A phenylalanine sits on a helix of toxin YoeB from Nitrospirota, and in our starting antibody Fv both chains reach in to touch it. Nearby strands and loops add charged and polar side chains to the site. All structures and outcomes here are model predictions, plausible but unverified.

Target: MTEICTTATFDELFLKLPKKIQAKTEEKTRLFRENHFNPILRTEKLHPRGHDVWSFRVDVHYRIVFKFTGKDTVEFRFVGHYNQIYDYNIFRE

Starting binder: VH: QVQLQQSGAELVRPGTSVKVSCKASGYTFTDYLMQWIKQRPGQGLEWIGVINPYNGKIDYNANFKGKATLTADKSSSIVYMQLSSLTSDDSAVYFCARVYIVLGEKKSYWGQGTTLTVSS VL: DVVMTQTPLSLPVSLGDQASISCSSSQSLLLSNGYTLLHWYLQKPGQSPKLLIYKVSNRASGVPDRFSGSGSGTYFTLKISRVEAEDLGVYFCSQSDLYTATFGGGTKLEIK

Computed backbone of the complex, before any changes:
């Protein structure tokens, strides 16, 4: 089981999502907890790859961006439309 | 491990100001909101306000506007709370806390508390 | 502003009793996103509060299953099926939204 922490920025973004997308996010987060590499999630490492920052799909347009903080621990940094990902400081150490 | 370490007890006179600190460690300071809570002796908890250390955004309980001022120092990972125009009603234990839970893990983190005594 | 009201203020019990603590709000705590951010804390003497129940009915890590939470809208309940000595202290309900929070006045669970 993957342990999830959410940042203040993630929480703000999540609460502003449309209700339908919030529901999808909950569903995909449940799958993520069981297996963060579940094929449905299309989990992938973001470029530049040296930062070890990853994303997975909520749906065709929406993503969660996260970083591993331990073997099975992660920090969710962003949720939103994929074209807004880099508006946020997702690569910070 | 997440730790919130608060400054020590304060004994002050009415009409003065005091600044209480809360040093965060074990996590990325700017990623999480920090709240302050007041507890008078033998009484309940009263939310003072919250600061987002990333962007400095603050929301105050209306009862504490003009009384409390929250600031954050990103370089030292410290949140400060200044209380002004002190009266005996300000005598309490003050906690910093990381307690907002929306989607993530089932945890809250509280500082050890700072006792403020306002004595004439 | 949301006002949280707890009852009773003091709840004397014998060890092994069932205990029930109520928390009501001046307005519905159901957020537009479907969440109800209503939480319960226990503060033991000389300690900081510790999370027991989050989002109405979910037990925090390490919390025994004798603790349960329920409710919706404006009325919420914390139940302890069999009180143990380690359960004594002051219980607080709390509500929050993104940037604000309020607490109930507390309920002291004590031996009669």
């Amino acid at each position: 089981m993957t342990e999830i922490c959410t940042t203040a920025t993630f929480d703000e973004l999540f609460l502003k999502l449309p209700k339908k997308i919030q529901a999808k996010t909950e569903e995909k987060t449940r799958l993520f907890r069981e297996n963060h590499f579940n094929p449905i999630l299309r989990t992938e490492k973001l470029h530049p790859r040296g930062h070890d920052v990853w994303s997975f799909r909520v749906d065709v347009h929406y993503r969660i961006v996260f970083k591993f903080t331990g073997k099975d621990t992660v920090e969710f940094r962003f949720v939103g439309h994929y074209n807004q990902i880099y508006d946020y400081n997702i690569f910070r150490e | 491990q997440v730790q919130l370490q608060q400054s020590g007890a304060e004994l002050v006179r009415p009409g003065t100001s005091v600044k209480v600190s809360c040093k965060a460690s074990g996590y990325t300071f700017t990623d999480y909101l920090m709240q302050w809570i007041k507890q008078r002796p033998g009484q309940g908890l009263e939310w003072i306000g919250v600061i987002n250390p990333y962007n400095g955004k603050i929301d105050y309980n209306a009862n504490f506007k003009g009384k409390a001022t929250l600031t954050a120092d990103k370089s030292s990972s410290i949140v400060y709370m200044q209380l002004s125009s002190l009266t005996s009603d300000d005598s309490a234990v003050y906690f910093c806390a990381r307690v907002y839970i929306v989607l993530g893990e089932k945890k809250s983190y509280w500082g050890q508390g700072t006792t403020l005594t306002v004595s004439s | 502003d949301v006002v949280m009201t707890q009852t009773p203020l003091s709840l004397p019990v014998s060890l092994g009793d069932q205990a029930s603590i109520s928390c009501s709000s001046s307005q519905s705590l159901l957020l537009s996103n479907g969440y109800t951010l209503l939480h319960w804390y226990l503060q033991k003497p000389g300690q900081s509060p510790k999370l027991l129940i989050y989002k109405v009915s979910n037990r925090a890590s390490g919390v025994p299953d004798r603790f349960s939470g329920s409710g919706s809208g404006t009325y919420f309940t914390l139940k302890i099926s069999r009180v143990e000595a380690e359960d004594l202290g002051v219980y607080f309900c709390s509500q929050s939204d993104l940037y604000t929070a309020t607490f109930g006045g507390g309920t002291k669970l004590e031996i009669k």

That phenylalanine is target Phe14, with numbering sequential along each chain. Each mutant is compared with the template, the best design so far.

## Mutant 1

Q: Which is predicted to bind more tightly, heavy-chain Tyr100 to Gln or the template?

A: The template. This CDR-H3 tyrosine rests against target Asp11, and with glutamine the model finds no reliable pose. The ring's broad surface probably matters.

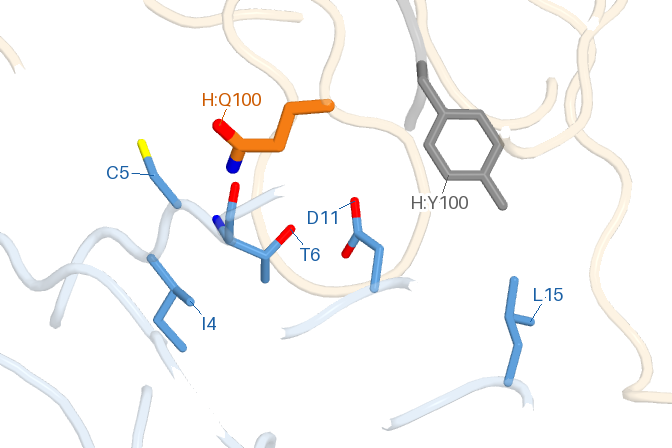
Heavy-chain Tyr100 to Gln near target Asp11 and Leu15, with the old side chain gray, the new orange and the target blue. Each close-up shows one of several predicted models, with close polar atoms joined by dashes; the text goes by what most predictions agree on, which may be fewer bonds.

## Mutant 2

Q: Does heavy-chain Tyr100 to Asp improve predicted binding?

A: No, it makes it worse, and the pose is uncertain. Aspartate also lacks the ring, and may put negative charge beside target Asp11.

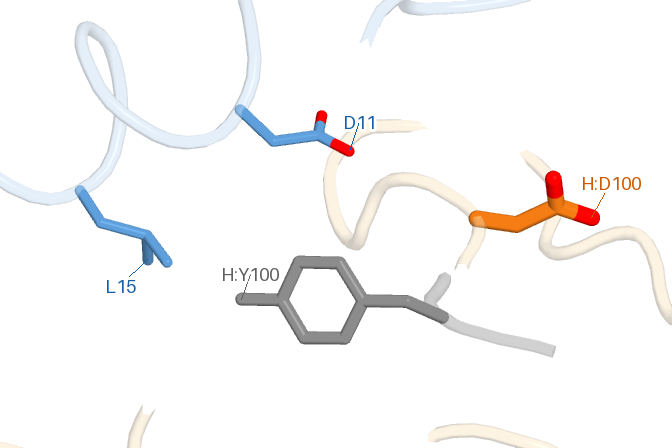
Heavy-chain Tyr100 to Asp, laid onto the template's pose near target Asp11 and Leu15.

## Mutant 3

Q: Does heavy-chain Tyr54 to Leu raise, lower or preserve predicted binding?

A: It raises it. The CDR-H2 tyrosine only grazes target Asn89 and leucine makes no lasting contact, so contacts don't explain the gain. This becomes the template.

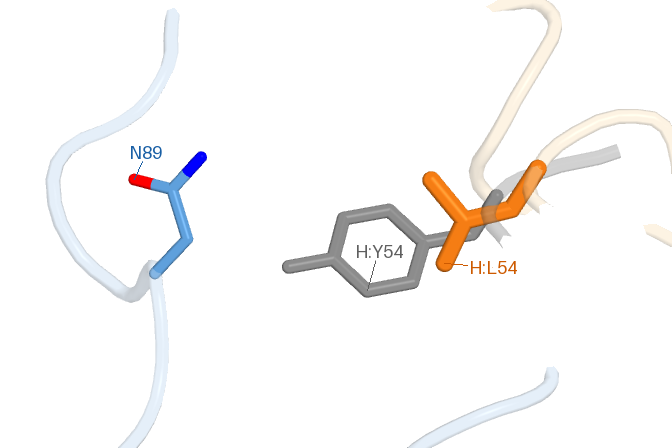
Heavy-chain Tyr54 to Leu near target Asn89.

## Mutant 4

Q: Would heavy-chain Leu103 to Thr hurt binding?

A: Yes, it's predicted to hurt badly. This CDR-H3 leucine nestles against target Phe10, Phe14 and Glu26, while its backbone hydrogen-bonds to Arg33. Threonine, probably too short and polar for the aromatic patch, yields no dependable pose.

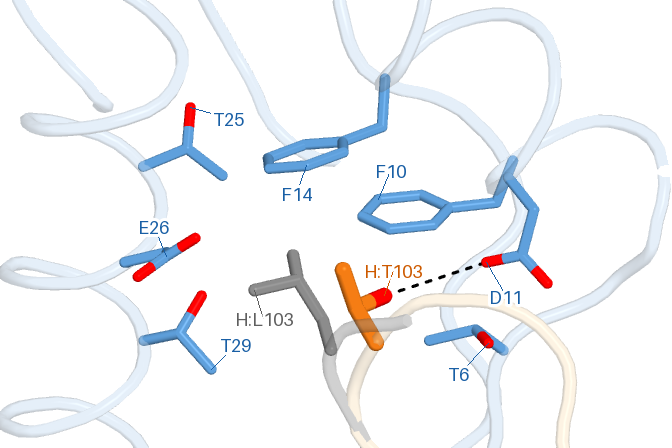
Heavy-chain Leu103 to Thr near target Phe10, Phe14 and Glu26.

## Mutant 5

Q: After heavy-chain Leu54 to Arg and light-chain Thr100 to Arg, should the binder attach better?

A: No, it's expected to attach less well, with an unsettled pose. Neither original residue, in CDR-H2 and CDR-L3 respectively, holds the target steadily, so lost contacts offer no explanation. Either arginine could be responsible.

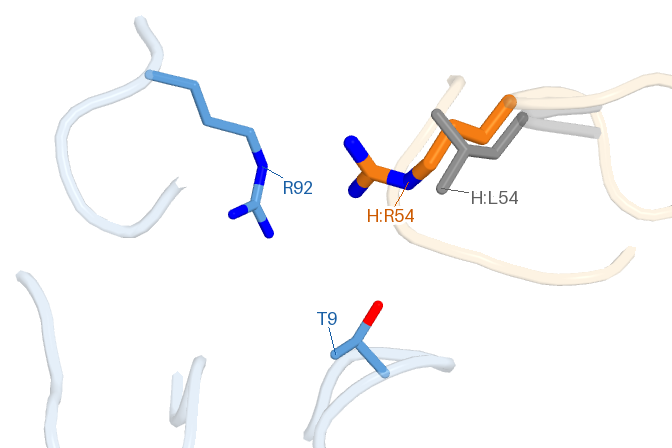
Heavy-chain Leu54 to Arg near target Thr9 and Arg92.

## Mutant 6

Q: How does heavy-chain Tyr32 to Trp with Lys107 to Tyr compare with the template?

A: It's predicted to bind far more weakly and can't be placed reliably. In CDR-H1, Tyr32 lies against target Thr7 and hydrogen-bonds to Glu75; in CDR-H3, Lys107 forms a salt bridge with target Glu3. The edits remove both hydroxyl and charge from these spots, so blame can't be divided.

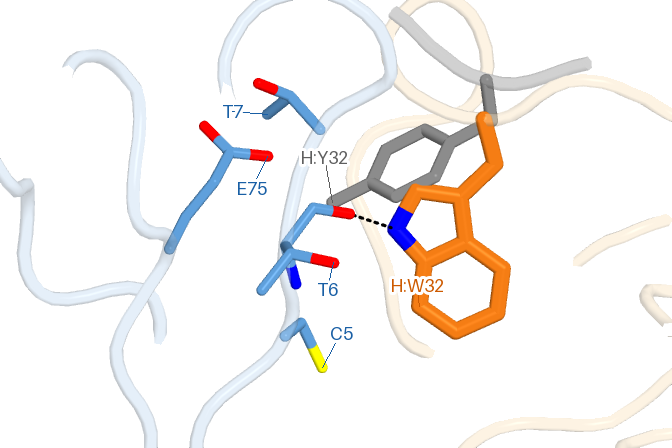
Heavy-chain Tyr32 to Trp near target Thr7 and Glu75.

## Mutant 7

Q: Which is predicted to bind more tightly, light-chain Ser32 to Asn or the template?

A: Neither; they look equivalent. In CDR-L1, a backbone hydrogen bond to target Lys19 fades to a glancing touch, and light-chain Leu98 loses target Leu15. Both contacts seem dispensable. The template stays.

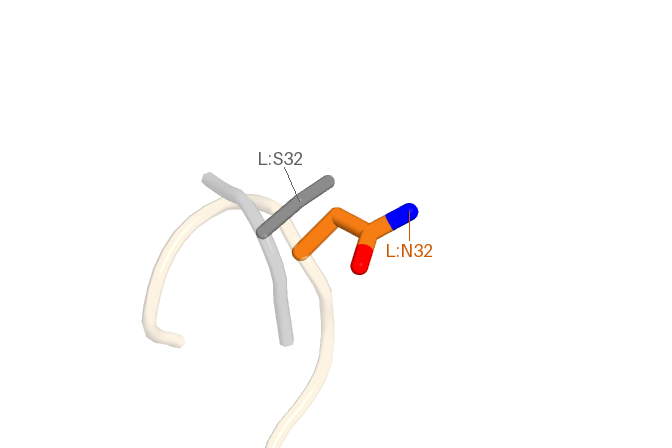
Light-chain Ser32 to Asn, with no target residue close enough to draw.

## Mutant 8

Q: Does heavy-chain Tyr32 to Ile improve predicted binding?

A: No, it makes it much worse, leaving no trustworthy pose. Isoleucine has neither a flat ring for target Thr7 nor a hydroxyl for Glu75, which probably explains the drop.

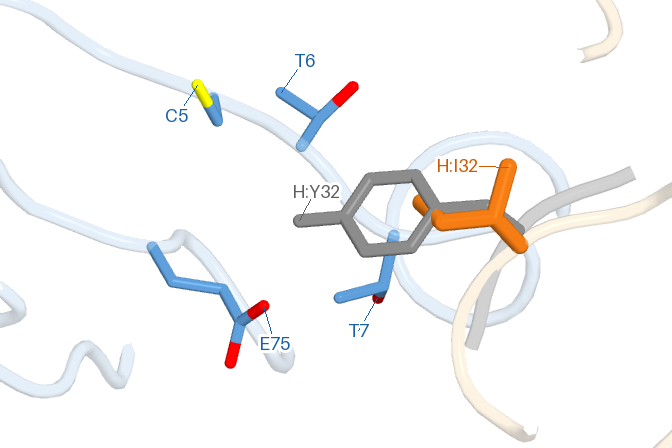
Heavy-chain Tyr32 to Ile near target Thr7 and Glu75.

## Mutant 9

Q: Does heavy-chain Tyr32 to Lys with Lys107 to Gln raise, lower or preserve predicted binding?

A: It lowers it, and the pose is doubtful. Lysine could in principle pair with target Glu75, but the ring against Thr7 is gone, as is the charge facing Glu3. Either loss may contribute.

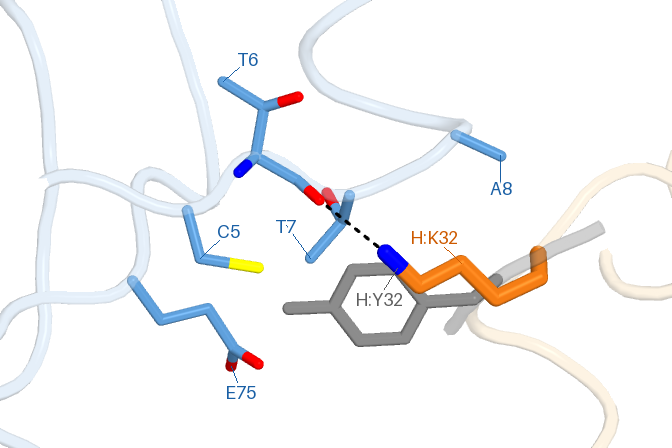
Heavy-chain Tyr32 to Lys near target Thr7 and Glu75.

## Mutant 10

Q: Would heavy-chain Asp31 to Glu hurt binding?

A: No, it's predicted to help greatly. This CDR-H1 aspartate touches target Thr7, hydrogen-bonds backbone to backbone with Ala8 and salt-bridges Arg92, but sits close to the like-charged Glu75. Glutamate keeps the favorable contacts and adds a salt bridge to Arg77. Its extra carbon apparently carries the charge to a better spot.

Elsewhere, heavy-chain Thr28 gains a hydrogen bond to target Glu75, heavy-chain Leu54 meets target Arg92, and light-chain Leu98 meets target Asp11. This becomes the template.

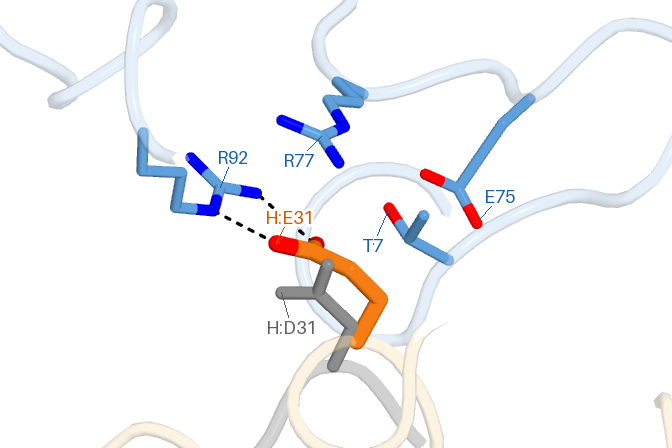
Heavy-chain Asp31 to Glu among target Glu75, Arg77 and Arg92.

## Mutant 11

Q: After heavy-chain Leu103 to Tyr, should the binder attach better?

A: No, it's expected to attach far less well, without a convincing pose. Leucine here fits among target Phe10, Phe14, Glu26 and Thr29, its backbone hydrogen-bonded to Thr6. Tyrosine may be too bulky for that space.

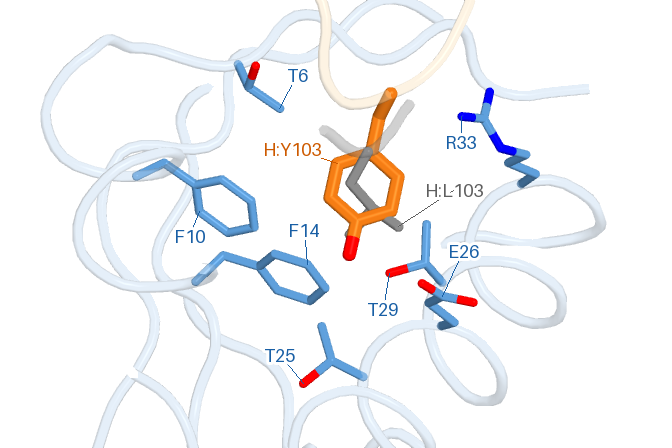
Heavy-chain Leu103 to Tyr near target Phe10, Phe14 and Thr29.

## Mutant 12

Q: How does heavy-chain Tyr32 to Val with light-chain Leu98 to Arg compare with the template?

A: It's predicted to bind much more weakly, its placement unresolved. Tyr32 now covers target Cys5, Thr6, Thr7 and Glu75, while Leu98 in CDR-L3 leans on target Asp11 and Glu12. Arginine might suit those acids, but its effect can't be separated from losing the tyrosine.

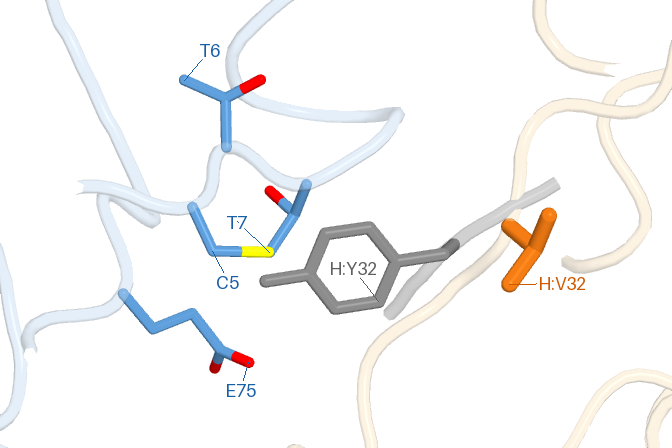
Heavy-chain Tyr32 to Val near target Cys5, Thr7 and Glu75.

## Mutant 13

Q: Which is predicted to bind more tightly, heavy-chain Tyr32 to Leu or the template?

A: The template, by far; the mutant has no clear pose. Like isoleucine, leucine cannot hydrogen-bond to target Glu75, suggesting that hydrophobic bulk alone is insufficient.

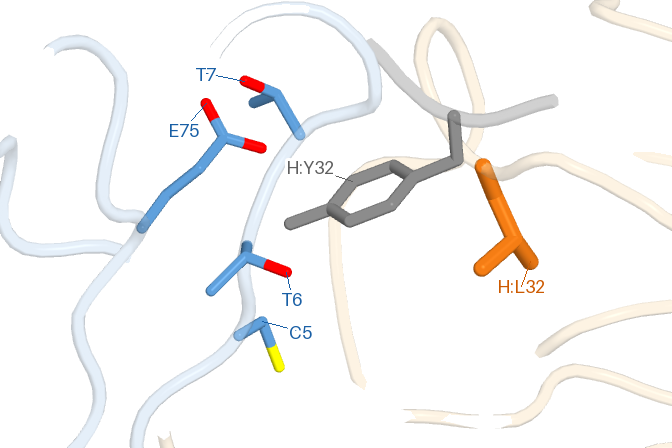
Heavy-chain Tyr32 to Leu near target Thr7 and Glu75.

## Mutant 14

Q: Does heavy-chain Arg98 to Leu improve predicted binding?

A: No, it makes it much worse. Arginine merely brushes target Cys5 and leucine makes no stable contact, too small a difference to explain this. Sitting at the base of CDR-H3, the arginine may support the loop's shape.

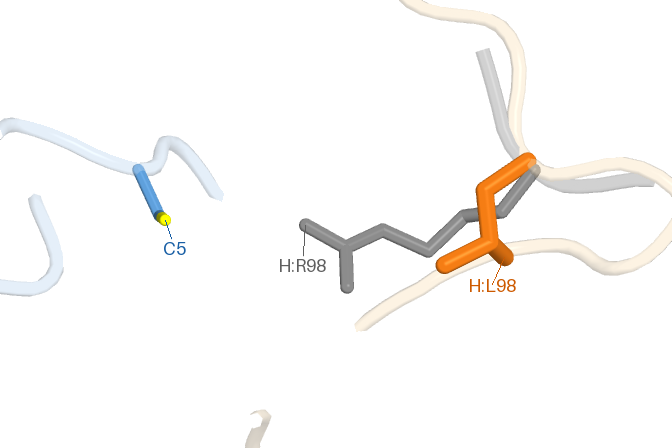
Heavy-chain Arg98 to Leu near target Cys5.

## Mutant 15

Q: Does heavy-chain Asn55 to Lys with Val99 to Ile raise, lower or preserve predicted binding?

A: It raises it. Neither original residue engages the target steadily, nor does the new CDR-H3 isoleucine, but the CDR-H2 lysine forms a salt bridge with target Glu12. That is a plausible cause, though neither edit is tested alone. Both enter the template.

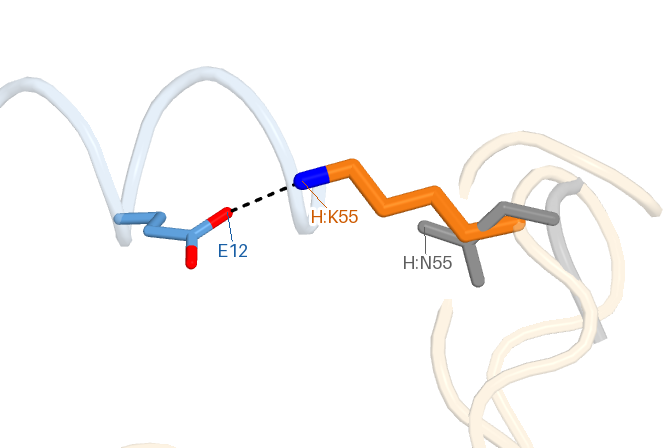
Heavy-chain Asn55 to Lys near target Glu12.

## Mutant 16

Q: Would heavy-chain Tyr32 to Lys alone hurt binding?

A: Yes, it's predicted to hurt severely, and no firm pose emerges. A flexible, charged chain apparently cannot replace a ring that lies against target Cys5 and Thr7 while hydrogen-bonding to Glu75.

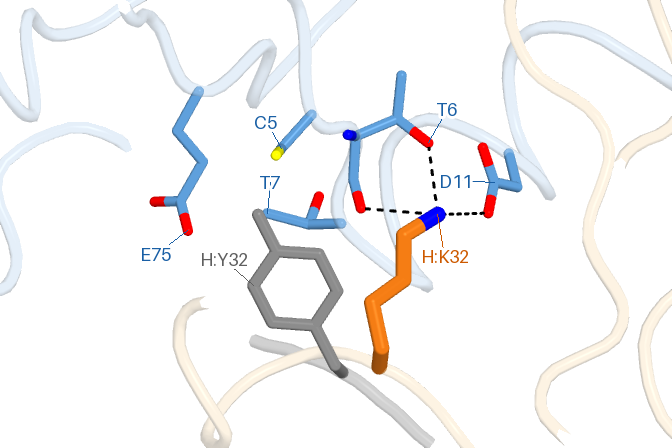
Heavy-chain Tyr32 to Lys near target Cys5, Thr7 and Glu75.

## Mutant 17

Q: After heavy-chain Glu31 to Ser, should the binder attach better?

A: No, it's expected to attach far less well. Serine keeps target Thr7 and the backbone bond to Ala8, but both arginine salt bridges vanish, along with heavy-chain Thr28's bond to target Glu75. Charge and reach both seem important.

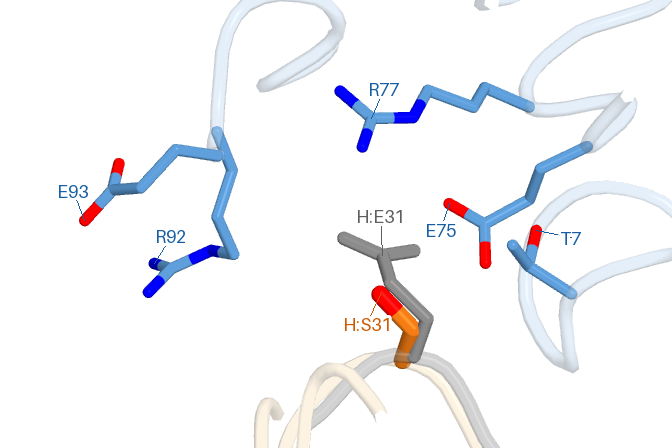
Heavy-chain Glu31 to Ser near target Thr7, Arg77 and Arg92.

## Mutant 18

Q: How does heavy-chain Leu103 to Gly compare with the template?

A: It's predicted to bind far more weakly, with no reliable pose. Glycine offers no side chain to target Phe10 and Phe14, and may also loosen the loop.

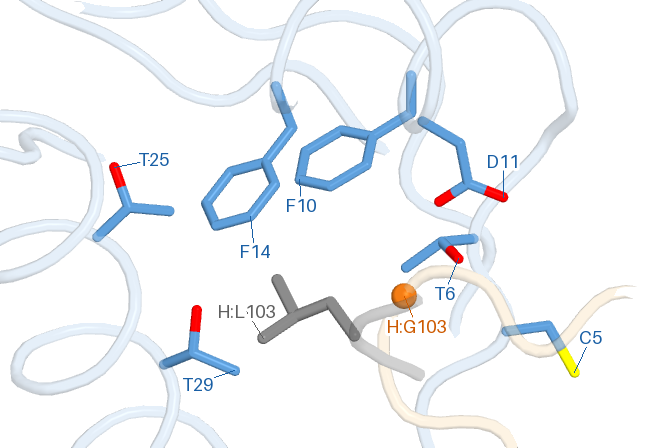
Heavy-chain Leu103 to Gly, laid onto the template's pose near target Phe10 and Phe14.

## What this target wants

The best design is mutant 15, carrying heavy-chain Asp31 to Glu, Tyr54 to Leu, Asn55 to Lys and Val99 to Ile. It has a confidently modelled interface and is predicted to bind far better than the start.

Final binder: VH: QVQLQQSGAELVRPGTSVKVSCKASGYTFTEYLMQWIKQRPGQGLEWIGVINPLKGKIDYNANFKGKATLTADKSSSIVYMQLSSLTSDDSAVYFCARIYIVLGEKKSYWGQGTTLTVSS VL: DVVMTQTPLSLPVSLGDQASISCSSSQSLLLSNGYTLLHWYLQKPGQSPKLLIYKVSNRASGVPDRFSGSGSGTYFTLKISRVEAEDLGVYFCSQSDLYTATFGGGTKLEIK

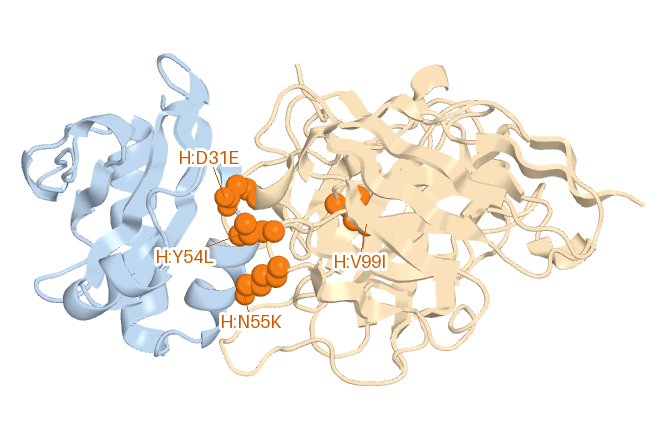
The final complex, with target pale blue, binder pale orange and side chains changed from the start as orange spheres.

In the heavy chain, the predictions favor a long acid at position 31 to reach target Arg77 and Arg92, and tyrosine at 32 to cover the Cys5 to Thr7 stretch and hydrogen-bond to Glu75. They favor heavy-chain Tyr100 against target Asp11, and the mid-sized hydrophobe Leu103 against target Phe10 and Phe14. Heavy-chain Leu54 and the Lys55 and Ile99 pair also help, with the lysine facing target Glu12.

Light-chain Tyr35 and Tyr99 hydrogen-bond to target Glu26 and Glu12 respectively, but go untested, while light-chain position 32 tolerates asparagine.

The predictions argue against shortening heavy-chain Glu31, trading heavy-chain Tyr32 or Tyr100 for a side chain without a ring, making heavy-chain Leu103 smaller or bulkier, or swapping heavy-chain Arg98 for leucine, however little it touches the target.